Q: The target is a bacterial RidA family protein: MLDPKSVPLSPAIAAGDFLFLSGQIAFGPDGAMAGDDIASQTHQVFRNIQAVLATHGATLENVVNATVYLTDPEDFAAFNTVYADYFPGTPPARTTVIAGLLAGARVELTVIARQSSKDTASGPGM

The starting minibinder is: QAETAREEYSRQFYLALYFENVEQGEKNGVSDEDIEEFENQFEEYYENKDYKRIYKLLTEFIEKL

Predicted starting complex, target first:
């Protein structure tokens, strides 16, 4: 008997052509943080973002903005190395800051994606 | 304490993702039978804190969207 009103967030919300994602941290398949190093956590964050995007028929190529929260400035270079592999073309606009994060996360990442509603309504009817 | 907070955080997010997947499945015309099976499995795994099965279930259902 699960109640949708018991959860005060949406993994993504569409507004016009844009899809706004909740921030992602590196919880993995076991419900546990995926490793305790920045590279492992960054990979898992991207897997989680890709899952949310896929629910809406989107991919990382649709991402136009990224906001990055790191807990430790010494993680910046290693974070960037992993991050760059996920955006081999023109990367999205980005903000990166240092912040306290929940649940022992070293990184949290939120993205905004752009897709036309026509892209998702390309089925047979119309 | 940190482990408890991680569990609470992930449970909230899994539950939010579950509801979004049900909604998208309905919008995308996933069969009522497939949605009901997904809902029954998720409720069982969520109640039992079976996060490995929750993660697998969610990723498999997304493939149906």
């Amino acid at each position: 008997m699960l109640d949708p009103k018991s959860v005060p967030l949406s993994p993504a919300i569409a507004a016009g052509d844009f899809l706004f994602l909740s921030g992602q941290i590196a919880f993995g398949p076991d419900g546990a943080m995926a490793g305790d190093d920045i590279a492992s956590q960054t990979h898992q964050v991207f897997r989680n973002i890709q899952a949310v995007l896929a629910t809406h028929g989107a991919t990382l190529e649709n991402v136009v903005n990224a906001t990055v929260y790191l807990t430790d400035p010494e993680d910046f270079a290693a974070f960037n190395t992993v991050y760059a592999d996920y955006f081999p073309g023109t990367p999205p606009a980005r903000t990166t800051v240092i912040a306290g994060l929940l649940a022992g996360a070293r990184v949290e990442l939120t993205v905004i994606a752009r897709q036309s509603s026509k892209d998702t309504a390309s089925g047979p009817g119309m | 304490q940190a482990e408890t907070a991680r569990e609470e955080y992930s449970r909230q997010f899994y539950l939010a993702l579950y509801f979004e997947n049900v909604e998208q499945g309905e919008k995308n015309g996933v069969s009522d039978e497939d949605i009901e099976e997904f809902e029954n499995q998720f409720e069982e795994y969520y109640e039992n804190k079976d996060y490995k099965r929750i993660y697998k279930l969610l990723t498999e259902f997304i493939e149906k969207l």

How does it sit?

A: All the structures and binding effects here are computed, not measured. Binder helix 1 runs across the target's V7, L9, P11 and F27. Helix 2 helps enclose the target's L2, while helix 3 lies along the target's G28 to G31 loop and the helix bearing A51 and T55.

Q: What about the binder swaps Y9I and Y55I? Y9 touches the target's I25 and L102; Y55 meets its G28 and P29 and hydrogen-bonds to its Q44.

A: The pair is predicted to be harmless, and the starting design remains the current lead. I9 adds the target's F27, while I55 keeps only P29. Gains and losses may cancel.

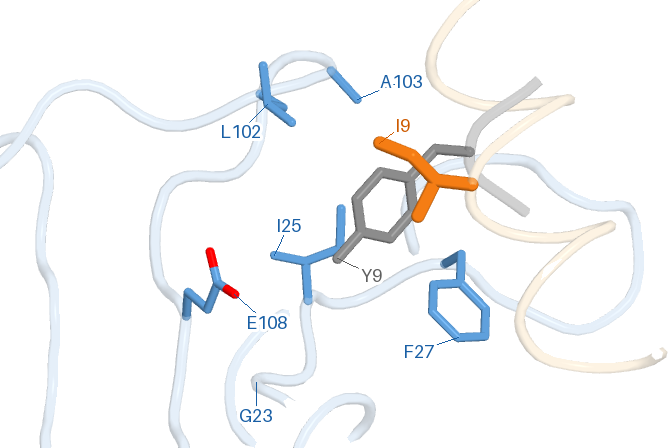
Y9I near target I25, F27 and L102, with the old side chain gray, the new one orange and target residues blue. Each close-up shows one of several predicted models, with close polar atoms joined by dashes; the text counts only contacts that most of the models share.

Q: And F13R with E20H? F13 lies against target P11, Q24, F27 and V52; E20 touches target P11 and hydrogen-bonds to H56.

A: Predicted binding is far stronger, making this the current lead. R13 hydrogen-bonds to the target's Q24 and G23 backbone. H20 bonds to target T55 and rests against P11, A12 and H56. These polar partners may fit better, though neither swap can be credited alone.

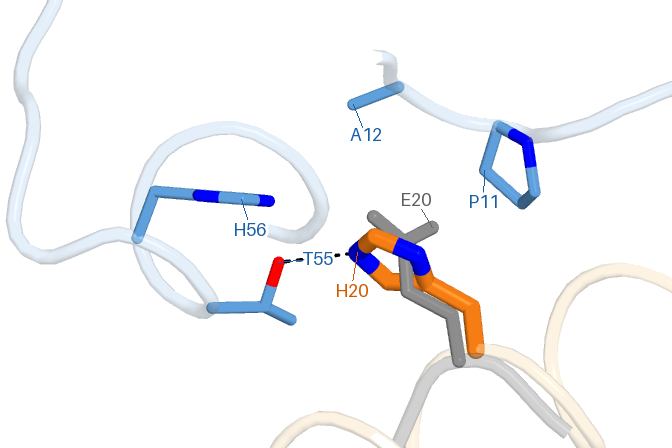
E20H beside target P11, A12, T55 and H56.

Q: R6V and Y14Q? R6 hydrogen-bonds to the target's A103 backbone, and Y14 grazes its F27 loop.

A: They are predicted to be very harmful, and no reliable binding arrangement emerges. Valine cannot make arginine's side-chain bond and favors helices less, which may contribute.

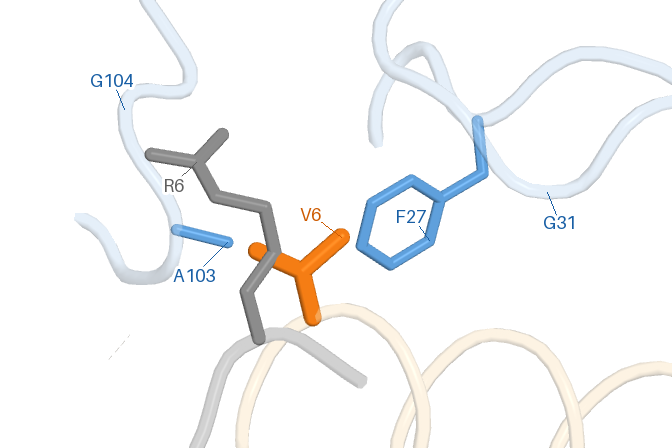
R6V near target F27, G31 and A103.

Q: R13P and Y46E? R13 bonds to target G23 and Q24, while Y46 covers target L2.

A: Predicted binding is much weaker, with no dependable placement of the binder. Proline probably disrupts helix 1, and glutamate would put a charge beside a greasy leucine.

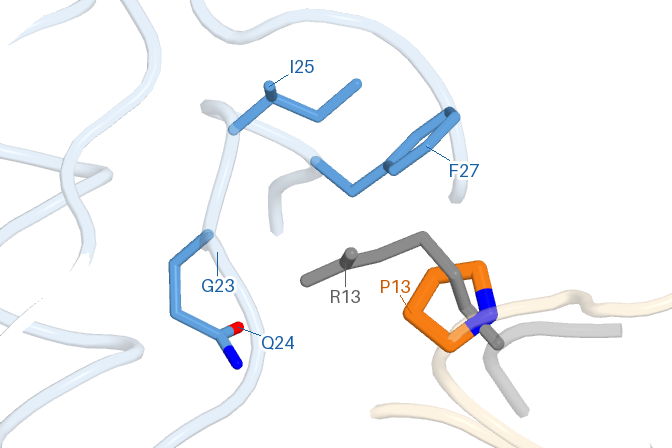
R13P, overlaid on the earlier design's pose, near target G23, Q24 and F27.

Q: E43K and L65F? E43 touches the target's L2, and L65 its T55.

A: Predicted binding is about the same, so neither is kept. Both contacts survive, and F65 also reaches target P124. Position 43 may touch through its carbon stem, whatever its charge.

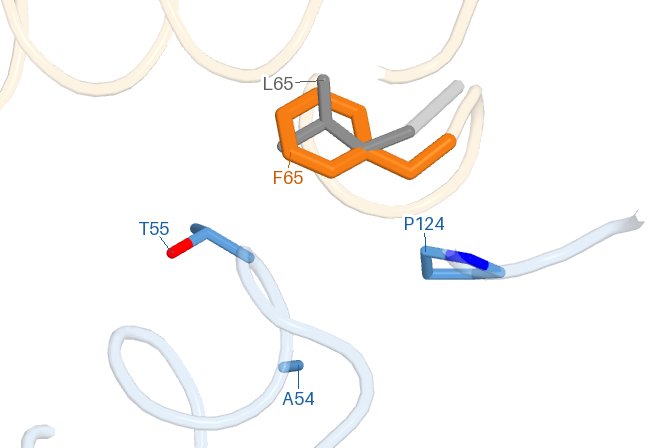
L65F near target A54, T55 and P124.

Q: Y46F and T59M? Y46 meets target L2; T59, in helix 3, has no consistent partner.

A: This variant is predicted to be helpful and becomes the current lead. F46 still covers L2, and M59 reaches target A51. Better nonpolar contact may outweigh R13 losing its bond to target Q24.

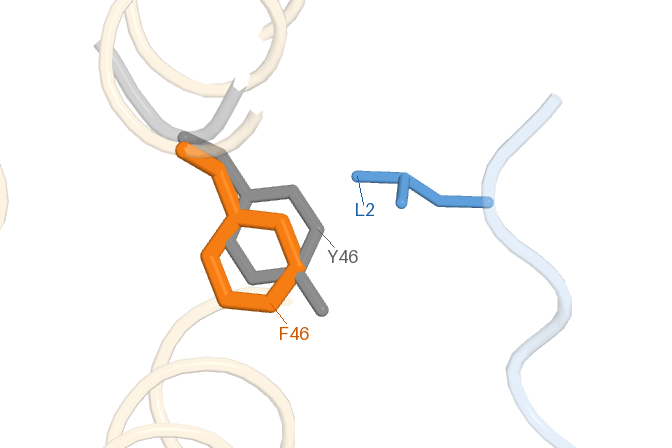
Y46F beside target L2.

Q: Q24R and I62F? The binder's Q24 touches target H56, and I62 sits against target A51, A54 and T55.

A: Predicted binding weakens sharply, even though R24 bonds to the target's T55 backbone. F62 loses A54, so the ring may fit this helix face poorly, or the added charge may be unwelcome.

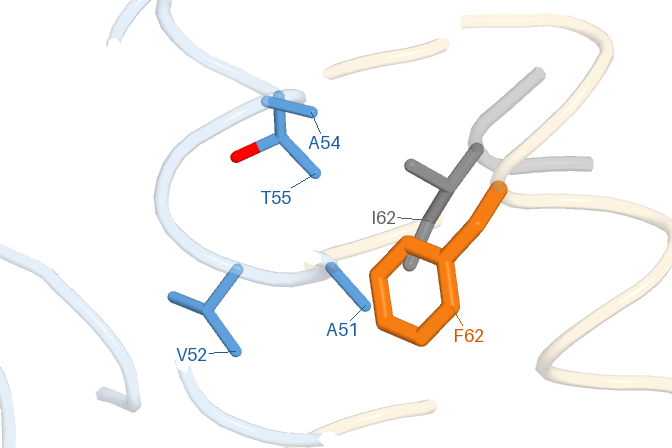
I62F beside target A51, A54 and T55.

Q: S10L and Y14S? S10 touches target F27, while Y14 only brushes target G28 and G31.

A: Predicted binding is stronger, and both enter the current lead. L10 plausibly gives F27 a better hydrophobic partner. S14 makes no lasting contact, suggesting the tyrosine is dispensable.

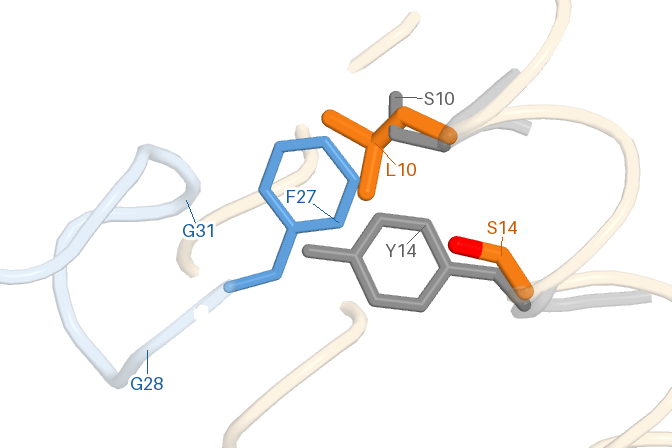
S10L and Y14S near target F27, G28 and G31.

Q: Q12S and E43M? Q12 spans target V7, P8 and L9, and E43 now just skims target M1.

A: Together they are predicted to be very harmful. M43 meets target L2, but S12 hardly reaches V7, and R13 loses its bond to target G23. Serine may be too short to steady this stretch.

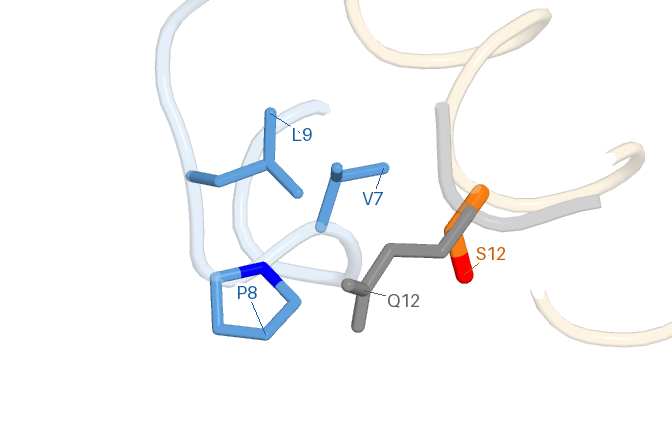
Q12S beside target V7, P8 and L9.

Q: Q1S and N21L? Q1 has no regular target contact, and N21 grazes target T55.

A: The pair is predicted to be helpful and joins the current lead. S1 still has no partner, while L21 settles against T55, possibly favoring its methyl group.

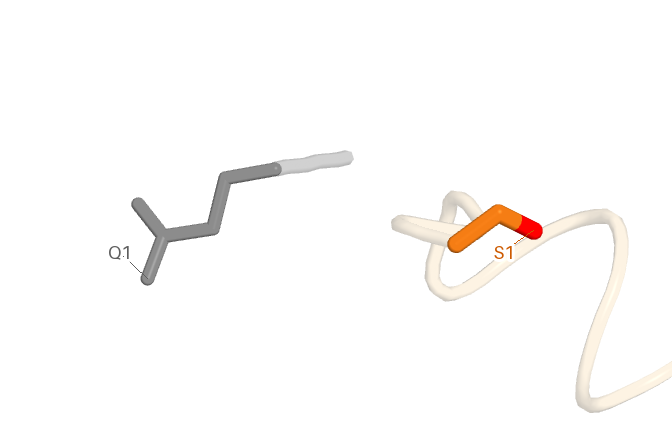
Q1S, with the old binder overlaid on the new pose and no target residue near enough to draw.

Q: Y9F and L15P? Y9 touches target I25, L102 and A103; L15 meets target L2 and V7.

A: Predicted binding is far weaker. Both positions keep their partners, but binder A16 and F19 lose target V7. Proline probably distorts helix 1, shifting its neighbors.

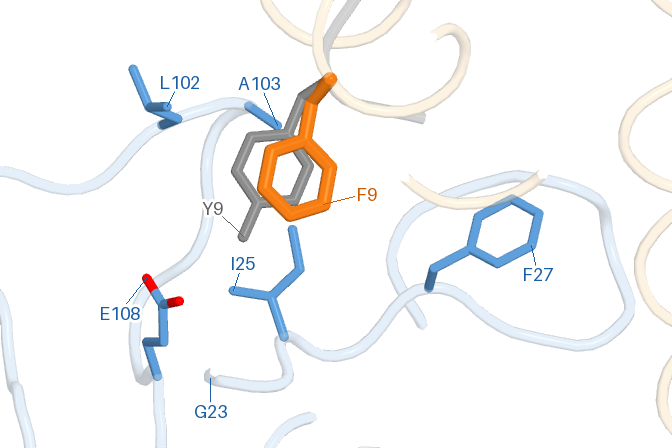
Y9F near target I25, L102 and A103.

Q: L15F and F19H? Both original residues touch target L2 and V7, and F19 also covers D3 and P4.

A: Predicted binding is weaker. F15 spreads onto the target's D3 and P4, but H19 retains only P4, and binder Y18 loses target L2. The bulkier F15 or more polar H19 may unsettle this hydrophobic cluster.

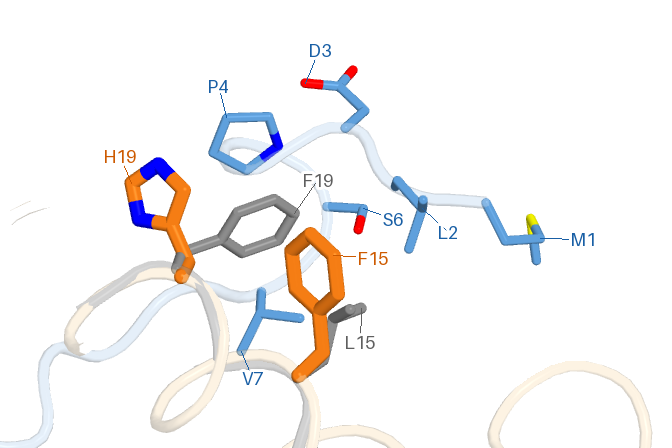
L15F and F19H beside target L2, D3, P4 and V7.

Q: L10F and Q12N? L10 rests on target F27, and Q12 on target V7 through L9.

A: They are predicted to be harmless, leaving the current lead unchanged. F10 adds target A32, while N12 keeps only V7. The larger ring may compensate, or Q12's full reach may be unnecessary.

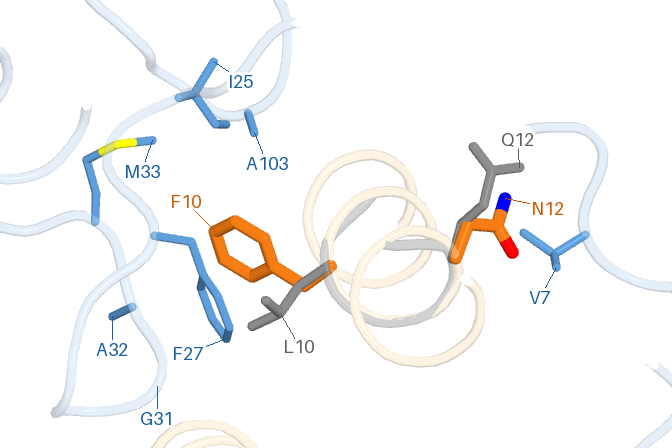
L10F and Q12N near target V7, F27 and A32.

Q: Q24D and Y51E? Binder Q24 now brushes target T55 and H56, and Y51 touches target G31.

A: Predicted binding falls steeply. D24 remains marginal, E51 adds target F27, and R13 loses target L9. The contacts explain little, though an acid beside F27 and near target D30 could be costly.

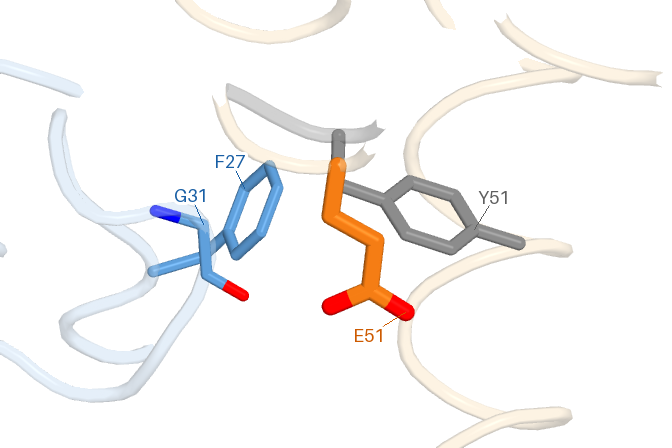
Y51E beside target F27 and G31.

Q: R13Q and Q24V? R13 touches target L9 and bonds to the G23 backbone; binder Q24 skims target T55 and H56.

A: Predicted binding hardly changes, so neither is carried forward. Q13 loses the bond, and V24 meets T55 as binder L21 leaves it. Arginine therefore seems replaceable, at least alongside this valine.

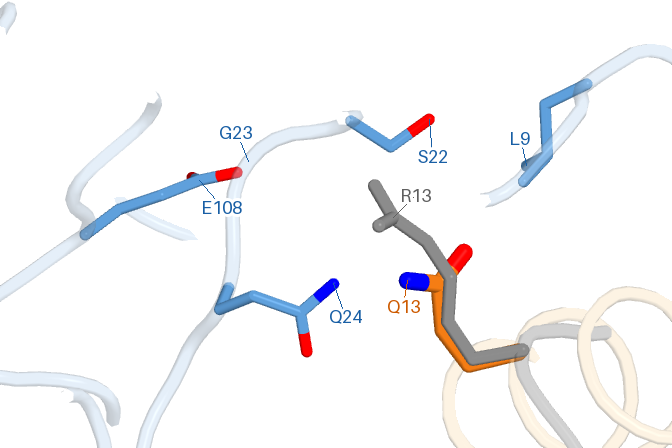
R13Q near target L9, G23 and Q24.

Q: R6Q and M59Q? R6 lies against target A103, and M59 against target A51.

A: This variant is predicted to be harmful. Q6 keeps A103, but Q59 scarcely reaches A51, and binder Y55 loses a hydrogen bond to target N48. A polar amide may suit the alanine less than methionine does.

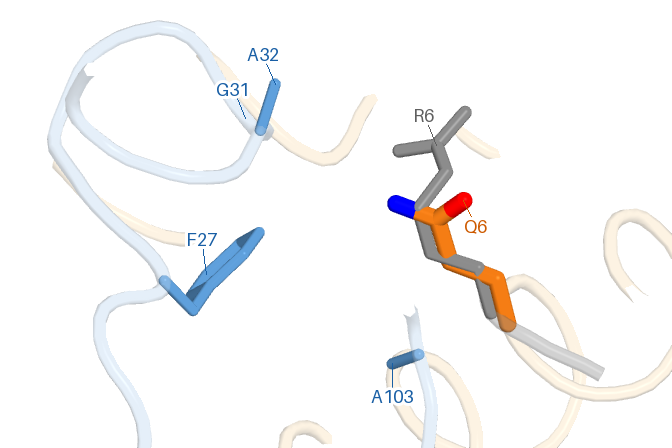
R6Q near target F27, A32 and A103.

Q: Which design comes out best?

A: The one carrying Q1S, S10L, F13R, Y14S, E20H, N21L, Y46F and T59M. Its interface is confidently modelled, and predicted binding is far stronger than at the start.

Its sequence is: SAETAREEYLRQRSLALYFHLVEQGEKNGVSDEDIEEFENQFEEYFENKDYKRIYKLLMEFIEKL

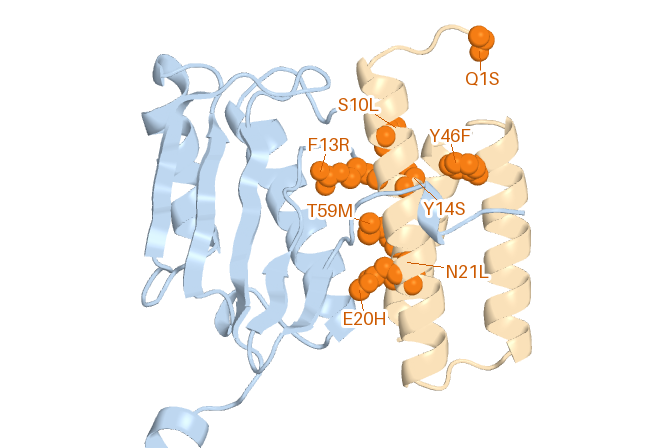
The whole final complex, with the target pale blue, the binder pale orange and side chains changed from the start as orange spheres.

Q: What does this target want from a binder?

A: The predictions favor an unbroken helix 1 with mostly nonpolar side chains facing the target. Binder L15, F19 and F46 gather around target L2. A hydrophobic residue at binder position 9 meets target I25 and L102, and leucine or phenylalanine at 10 covers target F27. Binder L21, M59 and I62 suit the target's A51 and T55 face.

The favored polar residues are the binder's R13 at the target's G23 backbone, though glutamine can be tolerated, and H20 at target T55. Binder positions 14 and 65 appear permissive.

The predictions disfavor variants with proline in helix 1, serine at 12, a charge at 24, an acid at 46 or 51, phenylalanine at 62, or replacements for R6, L15, F19 or M59. Because the swaps come in pairs, each individual preference remains an inference.